Tuning a minibinder against a tapeworm CS domain

The target was a CS domain-containing protein from the tapeworm Hymenolepis diminuta. The site lay mostly on its β-strands, where small and hydrophobic side chains sit among charged ones.

The target sequence: MITTTTTDGEIVEVTLIITGLFVPPNMFGGSKVKGKFAQSERDDETQFIVAYTHGDSNLVIILTERTLDVECKLKNNSGGGHSRLRFPEPIIPGDARYKIKNDTVKLFLPKVDPSQSWVGALTGRGLEEY

The starting binder, a helical protein of 78 residues: NNELDRLVSRFDLLFAVGMLLQVIDESKLSEANRREAQRFLNSLARRIERRGRYTKRDLDEMAAAVKARIAELLAAQQ

Every structure and every statement about binding here came from computational prediction, with nothing measured.

The binder initially docked through its first helix. Its Phe11 lay against target Asn58, Val60, Glu71 and Lys73, while Leu14, Phe15, Met19 and Leu21 made further packing contacts. Binder Asp12 and Asp25 paired with target Lys73 and Lys36, respectively. Each mutant was built on the best design so far, the incumbent, and compared with it.

With L14R, predicted affinity fell. Binder Leu14 had rested on target Ile62, and with a charged arginine in place of that hydrophobic contact, the mutant could not be docked reliably.

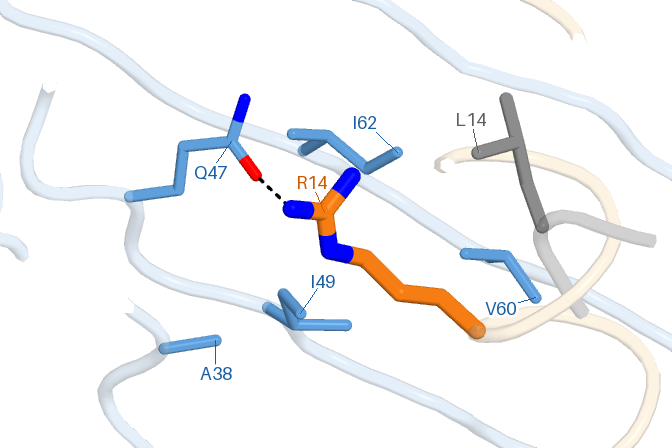
L14R near target Ile49, Val60 and Ile62, with the old side chain in gray, the new one in orange and target residues in blue. The close-ups each come from a single predicted structure, whose polar contacts are dashed; the description keeps to bonds found in a majority of the models.

L14T was also expected to reduce affinity, and it gave no dependable complex. Threonine is shorter and more polar than leucine, so it may have covered target Ile62 poorly.

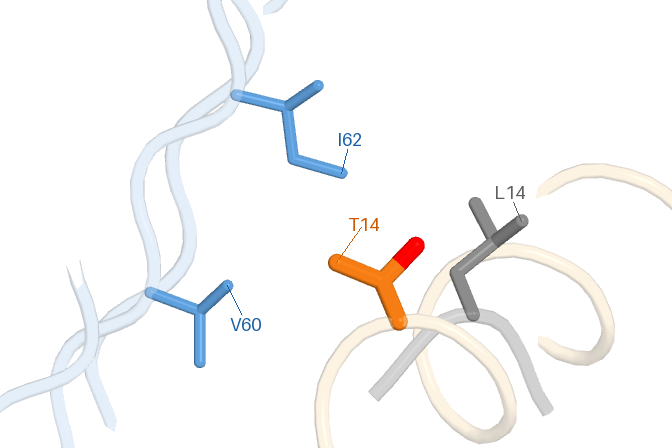
L14T beside target Val60 and Ile62.

Predicted affinity rose with L14R/Q22M/Q38R, which became the incumbent. Binder Arg14 kept the contact with target Ile62 and added a salt bridge to Asp69. Binder Met22 grazed target Ala51, whereas the glutamine had brushed the region around Lys36, and binder Arg38 found no lasting partner. Since L14R alone had lost ground, one or both companion mutations apparently mattered, though their sparse contacts did not show how.

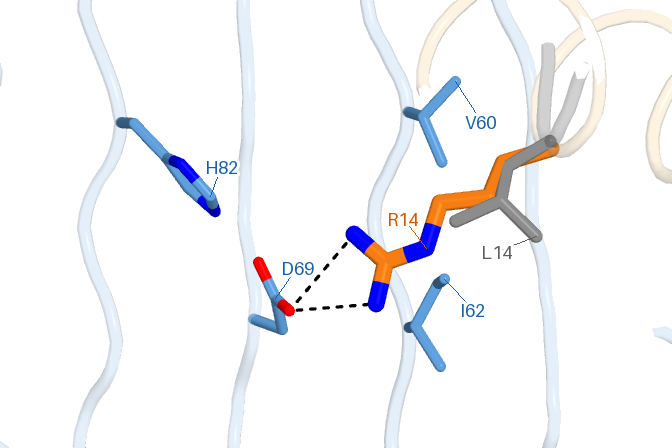
L14R with target Val60, Ile62, Asp69 and His82.

R10K/R39E/N42L lowered predicted affinity. None of the three original binder residues had held a steady target contact, so the contacts offered no explanation for the uncertain docking that followed.

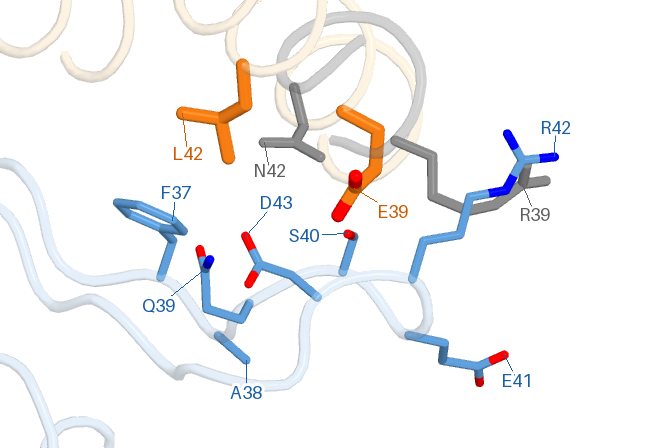
N42L and R39E alongside the target stretch from Phe37 to Asp43.

For F15L, predicted affinity rose sharply, and this mutant took over as incumbent. In the first helix, Phe15 had spread across target Ala51, Tyr52, Thr53 and Val60, while the smaller leucine nestled against Asn58 and Val60. Binder Arg14 left target Ile62 and gained a second salt bridge, to Glu71. Binder Leu21 reached target Ser40 and binder Met22 reached Val50, although binder Ser9 lost its hydrogen bond to target Lys73. Removing the ring probably let the helix settle more comfortably on the strands.

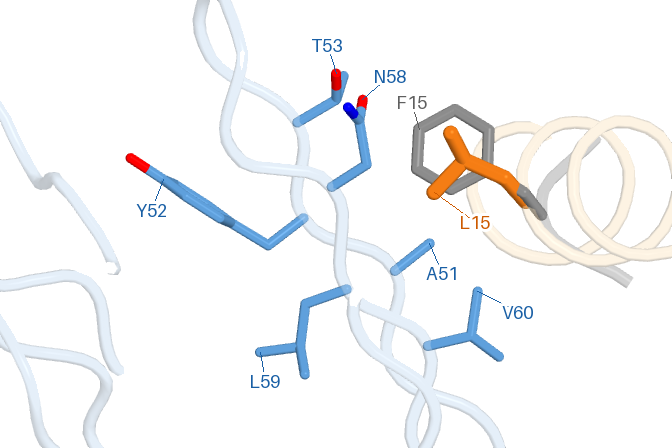
F15L among target Ala51, Tyr52, Thr53, Asn58 and Val60.

F11Y was expected to reduce affinity greatly. Binder Phe11 had been seated against target Asn58, Val60, Glu71 and Lys73, and adding just a hydroxyl left no credible binding mode. That seat may lack the room, or a hydrogen-bonding partner, for a polar tip on the ring.

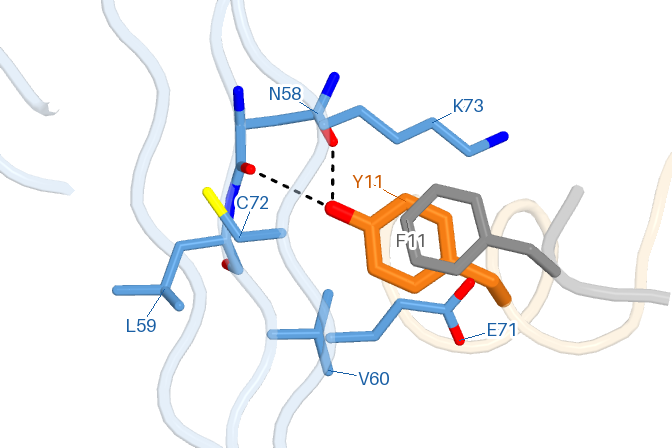
F11Y with target Asn58, Val60, Glu71 and Lys73.

Predicted affinity fell steeply with R14E/L15G/L21I, and the docking became unreliable. Glutamate put a negative charge where binder Arg14 had paired with target Asp69 and Glu71. Glycine, which also tends to weaken helices, removed the side chain lying on target Asn58 and Val60, and isoleucine reshaped the one meeting Ser40 and Ile49. Any of these could have contributed.

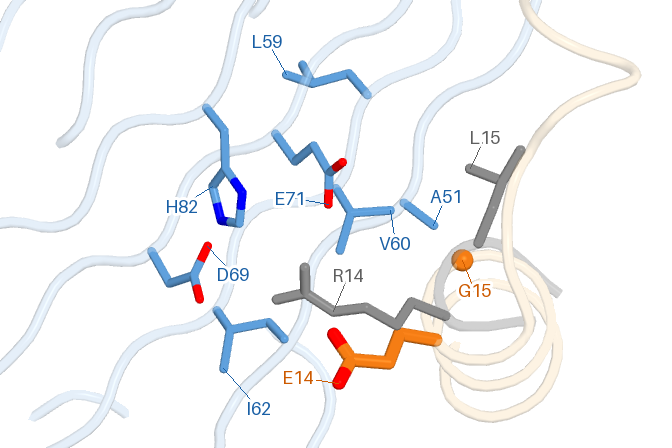
R14E and L15G, overlaid on the earlier design's pose, near target Val60, Asp69 and Glu71.

R51S left predicted affinity essentially unchanged, and the incumbent stayed. This position in the binder's second helix made no persistent target contact as either arginine or serine.

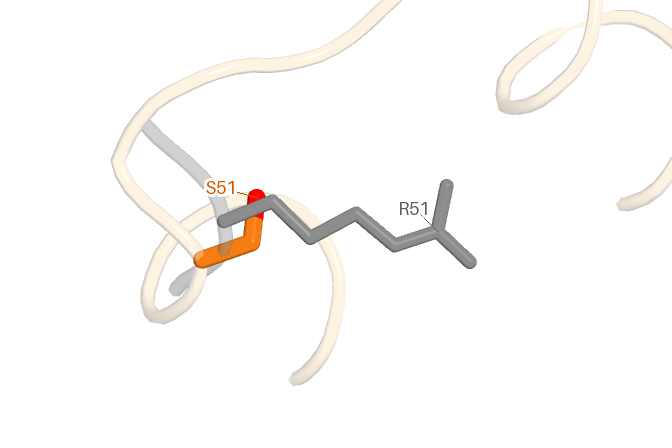
R51S, with no target residue close enough to be drawn.

L21A/E26D/R34K/D60Q was expected to enhance affinity, and all four mutations were carried forward. Binder Leu21 had pressed on target Ser40 and Ile49, whereas alanine only skimmed Ala38, Gln39 and Ser40. The other three positions stayed out of steady contact. Binder Met22 gained packing against target Ala38, while binder Arg38 lost a salt bridge it had by then formed with target Glu41. A smaller residue at 21 may have made room for the methionine, but no mutant tested that alone.

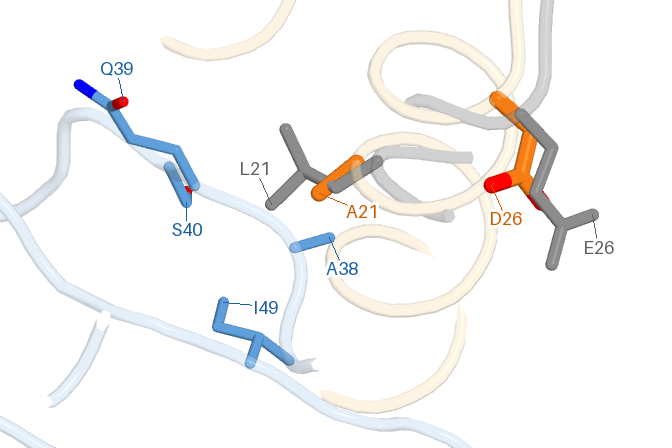
L21A and E26D with target Ala38, Gln39, Ser40 and Ile49.

M22Q brought a large fall in predicted affinity. Binder Met22 had lain across target Ala38, Val50 and Ala51, and restoring the original glutamine left the complex poorly defined. The two side chains are similar in length, which suggested that this nonpolar patch suited a thioether better than an amide.

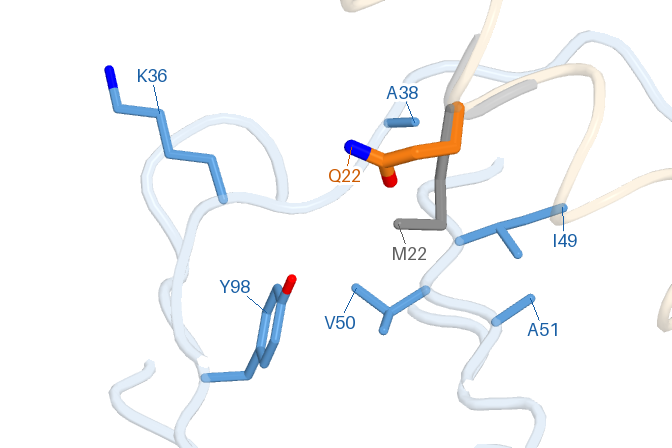
M22Q, superimposed on the earlier design's pose, near target Ala38, Val50 and Ala51.

With M19Q/R35K/R69K, predicted affinity dropped a long way and no trustworthy pose emerged. Binder Met19 had covered target Ala51 and Thr53, while neither arginine had a stable partner on the target. The polar replacement for methionine was therefore the likeliest cause, although it was not isolated.

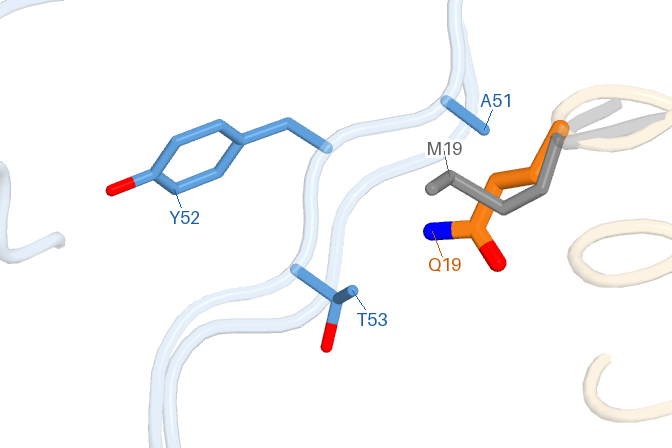
M19Q, placed on the earlier design's pose, beside target Ala51, Tyr52 and Thr53.

L15V/A21L/E49D was expected to reduce affinity substantially, and its placement was uncertain. Valine shortened the side chain resting on target Asn58 and Val60, and leucine returned bulk to position 21. In the second helix, aspartate shortened binder Glu49, which had formed a salt bridge with target Arg42. Their separate effects could not be untangled.

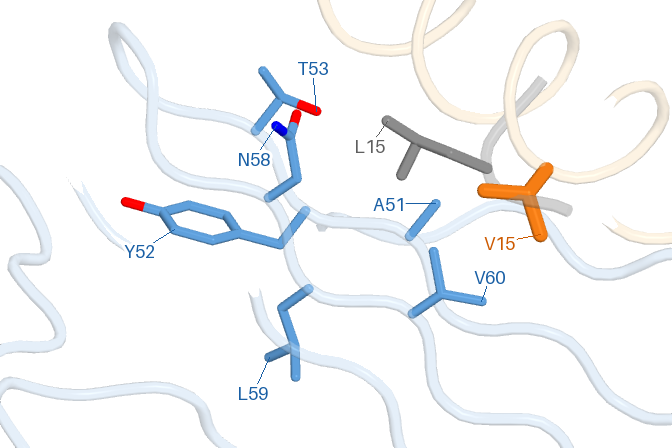
L15V among target Ala51, Thr53, Asn58 and Val60.

Predicted affinity fell heavily for D25Q. Binder Asp25 had sat against target Ala38, and the longer, neutral glutamine yielded no convincing complex. That modest contact hardly explained so large a loss. The negative charge may have mattered, given the pairing with target Lys36 in the starting design.

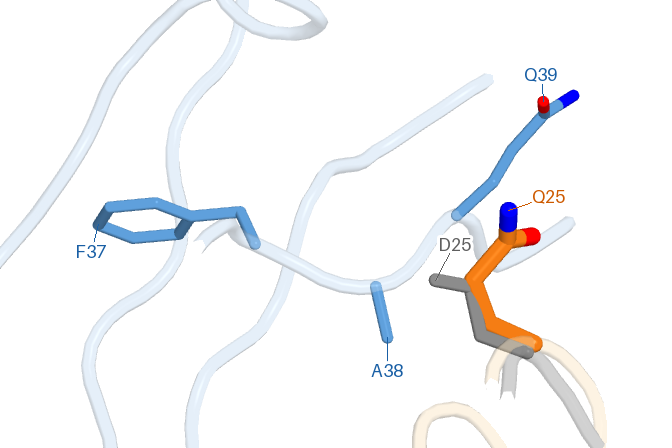
D25Q, laid over the earlier design's pose, with target Phe37, Ala38 and Gln39.

D25S/R38F/N42Y likewise caused a steep fall in predicted affinity, with no reliable docking. Besides losing Asp25, the binder lost Arg38, which had hydrogen-bonded to the backbone of target Gln39 and leaned on Gln39 and Glu41. Phenylalanine cannot make that bond, and tyrosine may have crowded the spot where binder Asn42 had met target Glu41 and Arg42.

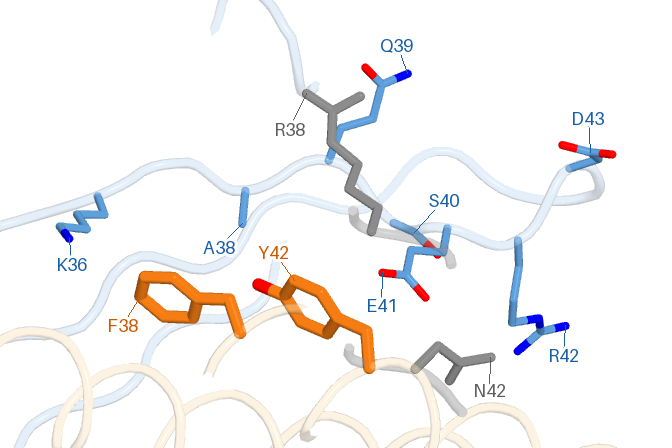
N42Y and R38F facing target Gln39, Ser40, Glu41 and Arg42.

V17I/G18A/D25K was expected to reduce affinity by a wide margin and produced no well-defined pose. Binder Val17 had just brushed target Ser40 and Arg42, and binder Gly18 had skirted Ile49 and Ala51. Both grew larger, while lysine reversed the charge at 25, so crowding and electrostatics were both plausible causes.

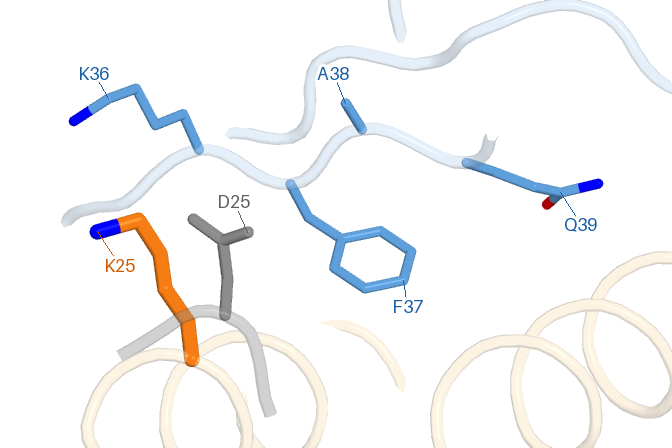
D25K near target Lys36, Phe37, Ala38 and Gln39.

For V17M/G18A/E49A, predicted affinity fell markedly. The binder shifted, with its new Ala18 against target Val60 and its Arg10 paired with target Glu71. Binder Met17 found no steady contact, Ala49 could not keep the salt bridge to target Arg42, and binder Arg38 slipped off target Glu41. The added methyl at 18 may have displaced the helix, though the lost salt bridge could equally have been responsible.

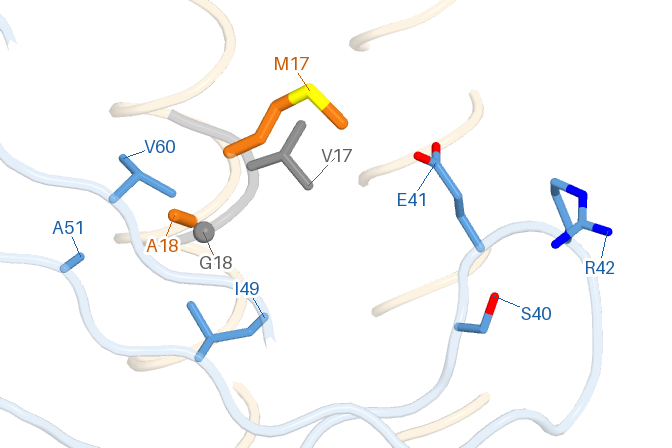
G18A and V17M with target Ser40, Arg42, Ile49, Ala51 and Val60.

N42A made little difference to predicted affinity and was not kept. Alanine still touched target Glu41 but no longer reached Arg42, and binder Arg38 stopped packing against Glu41. Those contacts, and the asparagine's amide, appeared dispensable.

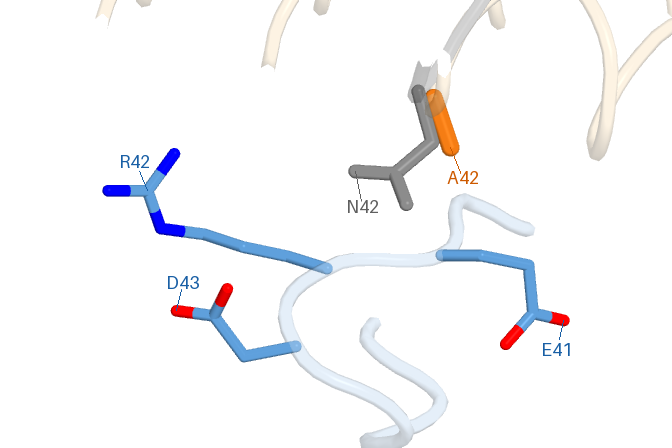
N42A beside target Glu41, Arg42 and Asp43.

With F11L/R14N/A21L/D25E, predicted affinity fell drastically and the binding mode was unresolved. The binder gave up its ring beside target Val60 and Lys73 and its positive charge facing Asp69 and Glu71, while positions 21 and 25 grew larger near target Ala38. No single mutation could be blamed.

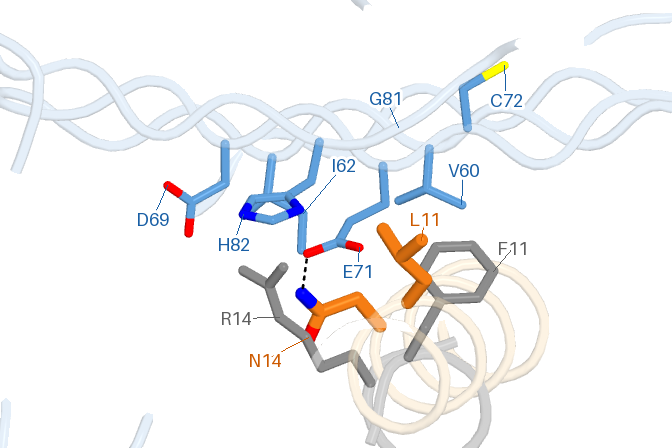
F11L and R14N near target Val60, Ile62, Asp69 and Glu71.

The best design overall was the incumbent established by L21A/E26D/R34K/D60Q, which also carried L14R/F15L/Q22M/Q38R. Its interface was modelled with confidence, and its predicted affinity was far above that of the starting binder.

The final sequence: NNELDRLVSRFDLRLAVGMLAMVIDDSKLSEANKREARRFLNSLARRIERRGRYTKRDLQEMAAAVKARIAELLAAQQ

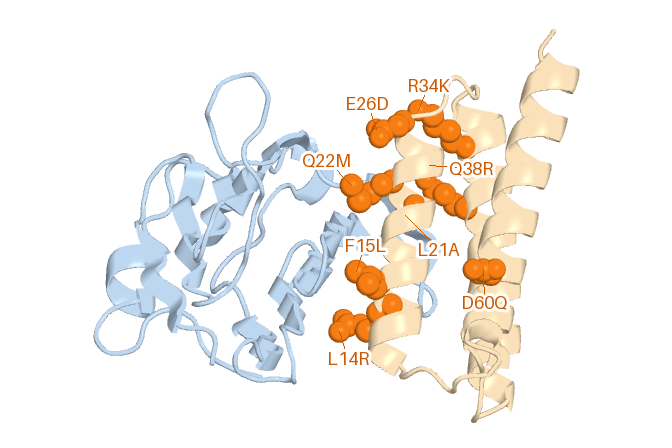
The final complex, with the target in pale blue, the binder in pale orange and side chains that differ from the start as orange spheres.

For this target, the predictions favored a first helix with well-fitted hydrophobic side chains: phenylalanine at binder position 11 against target Val60 and its neighbors, leucine at 15 on Asn58 and Val60, and methionine at 22 across Ala38, Val50 and Ala51. They also favored aspartate at 25. Single mutations supported each choice, arguing against Tyr11, Phe15, Gln22 and Gln25 in the binder.

Combined mutations gave weaker support for methionine at 19, over target Ala51 and Thr53, and for small residues at 18 and 21. Polar contacts flanked this core, with binder Arg14 facing target Asp69 and Glu71, binder Arg38 at the backbone of target Gln39, and binder Glu49 paired with target Arg42. Arg14 was favored only in company with other changes, while binder positions 42 and 51 tolerated smaller side chains. Above all, the predictions favored keeping polar groups off the hydrophobic contacts and avoiding extra bulk where the helix lay close to the strands.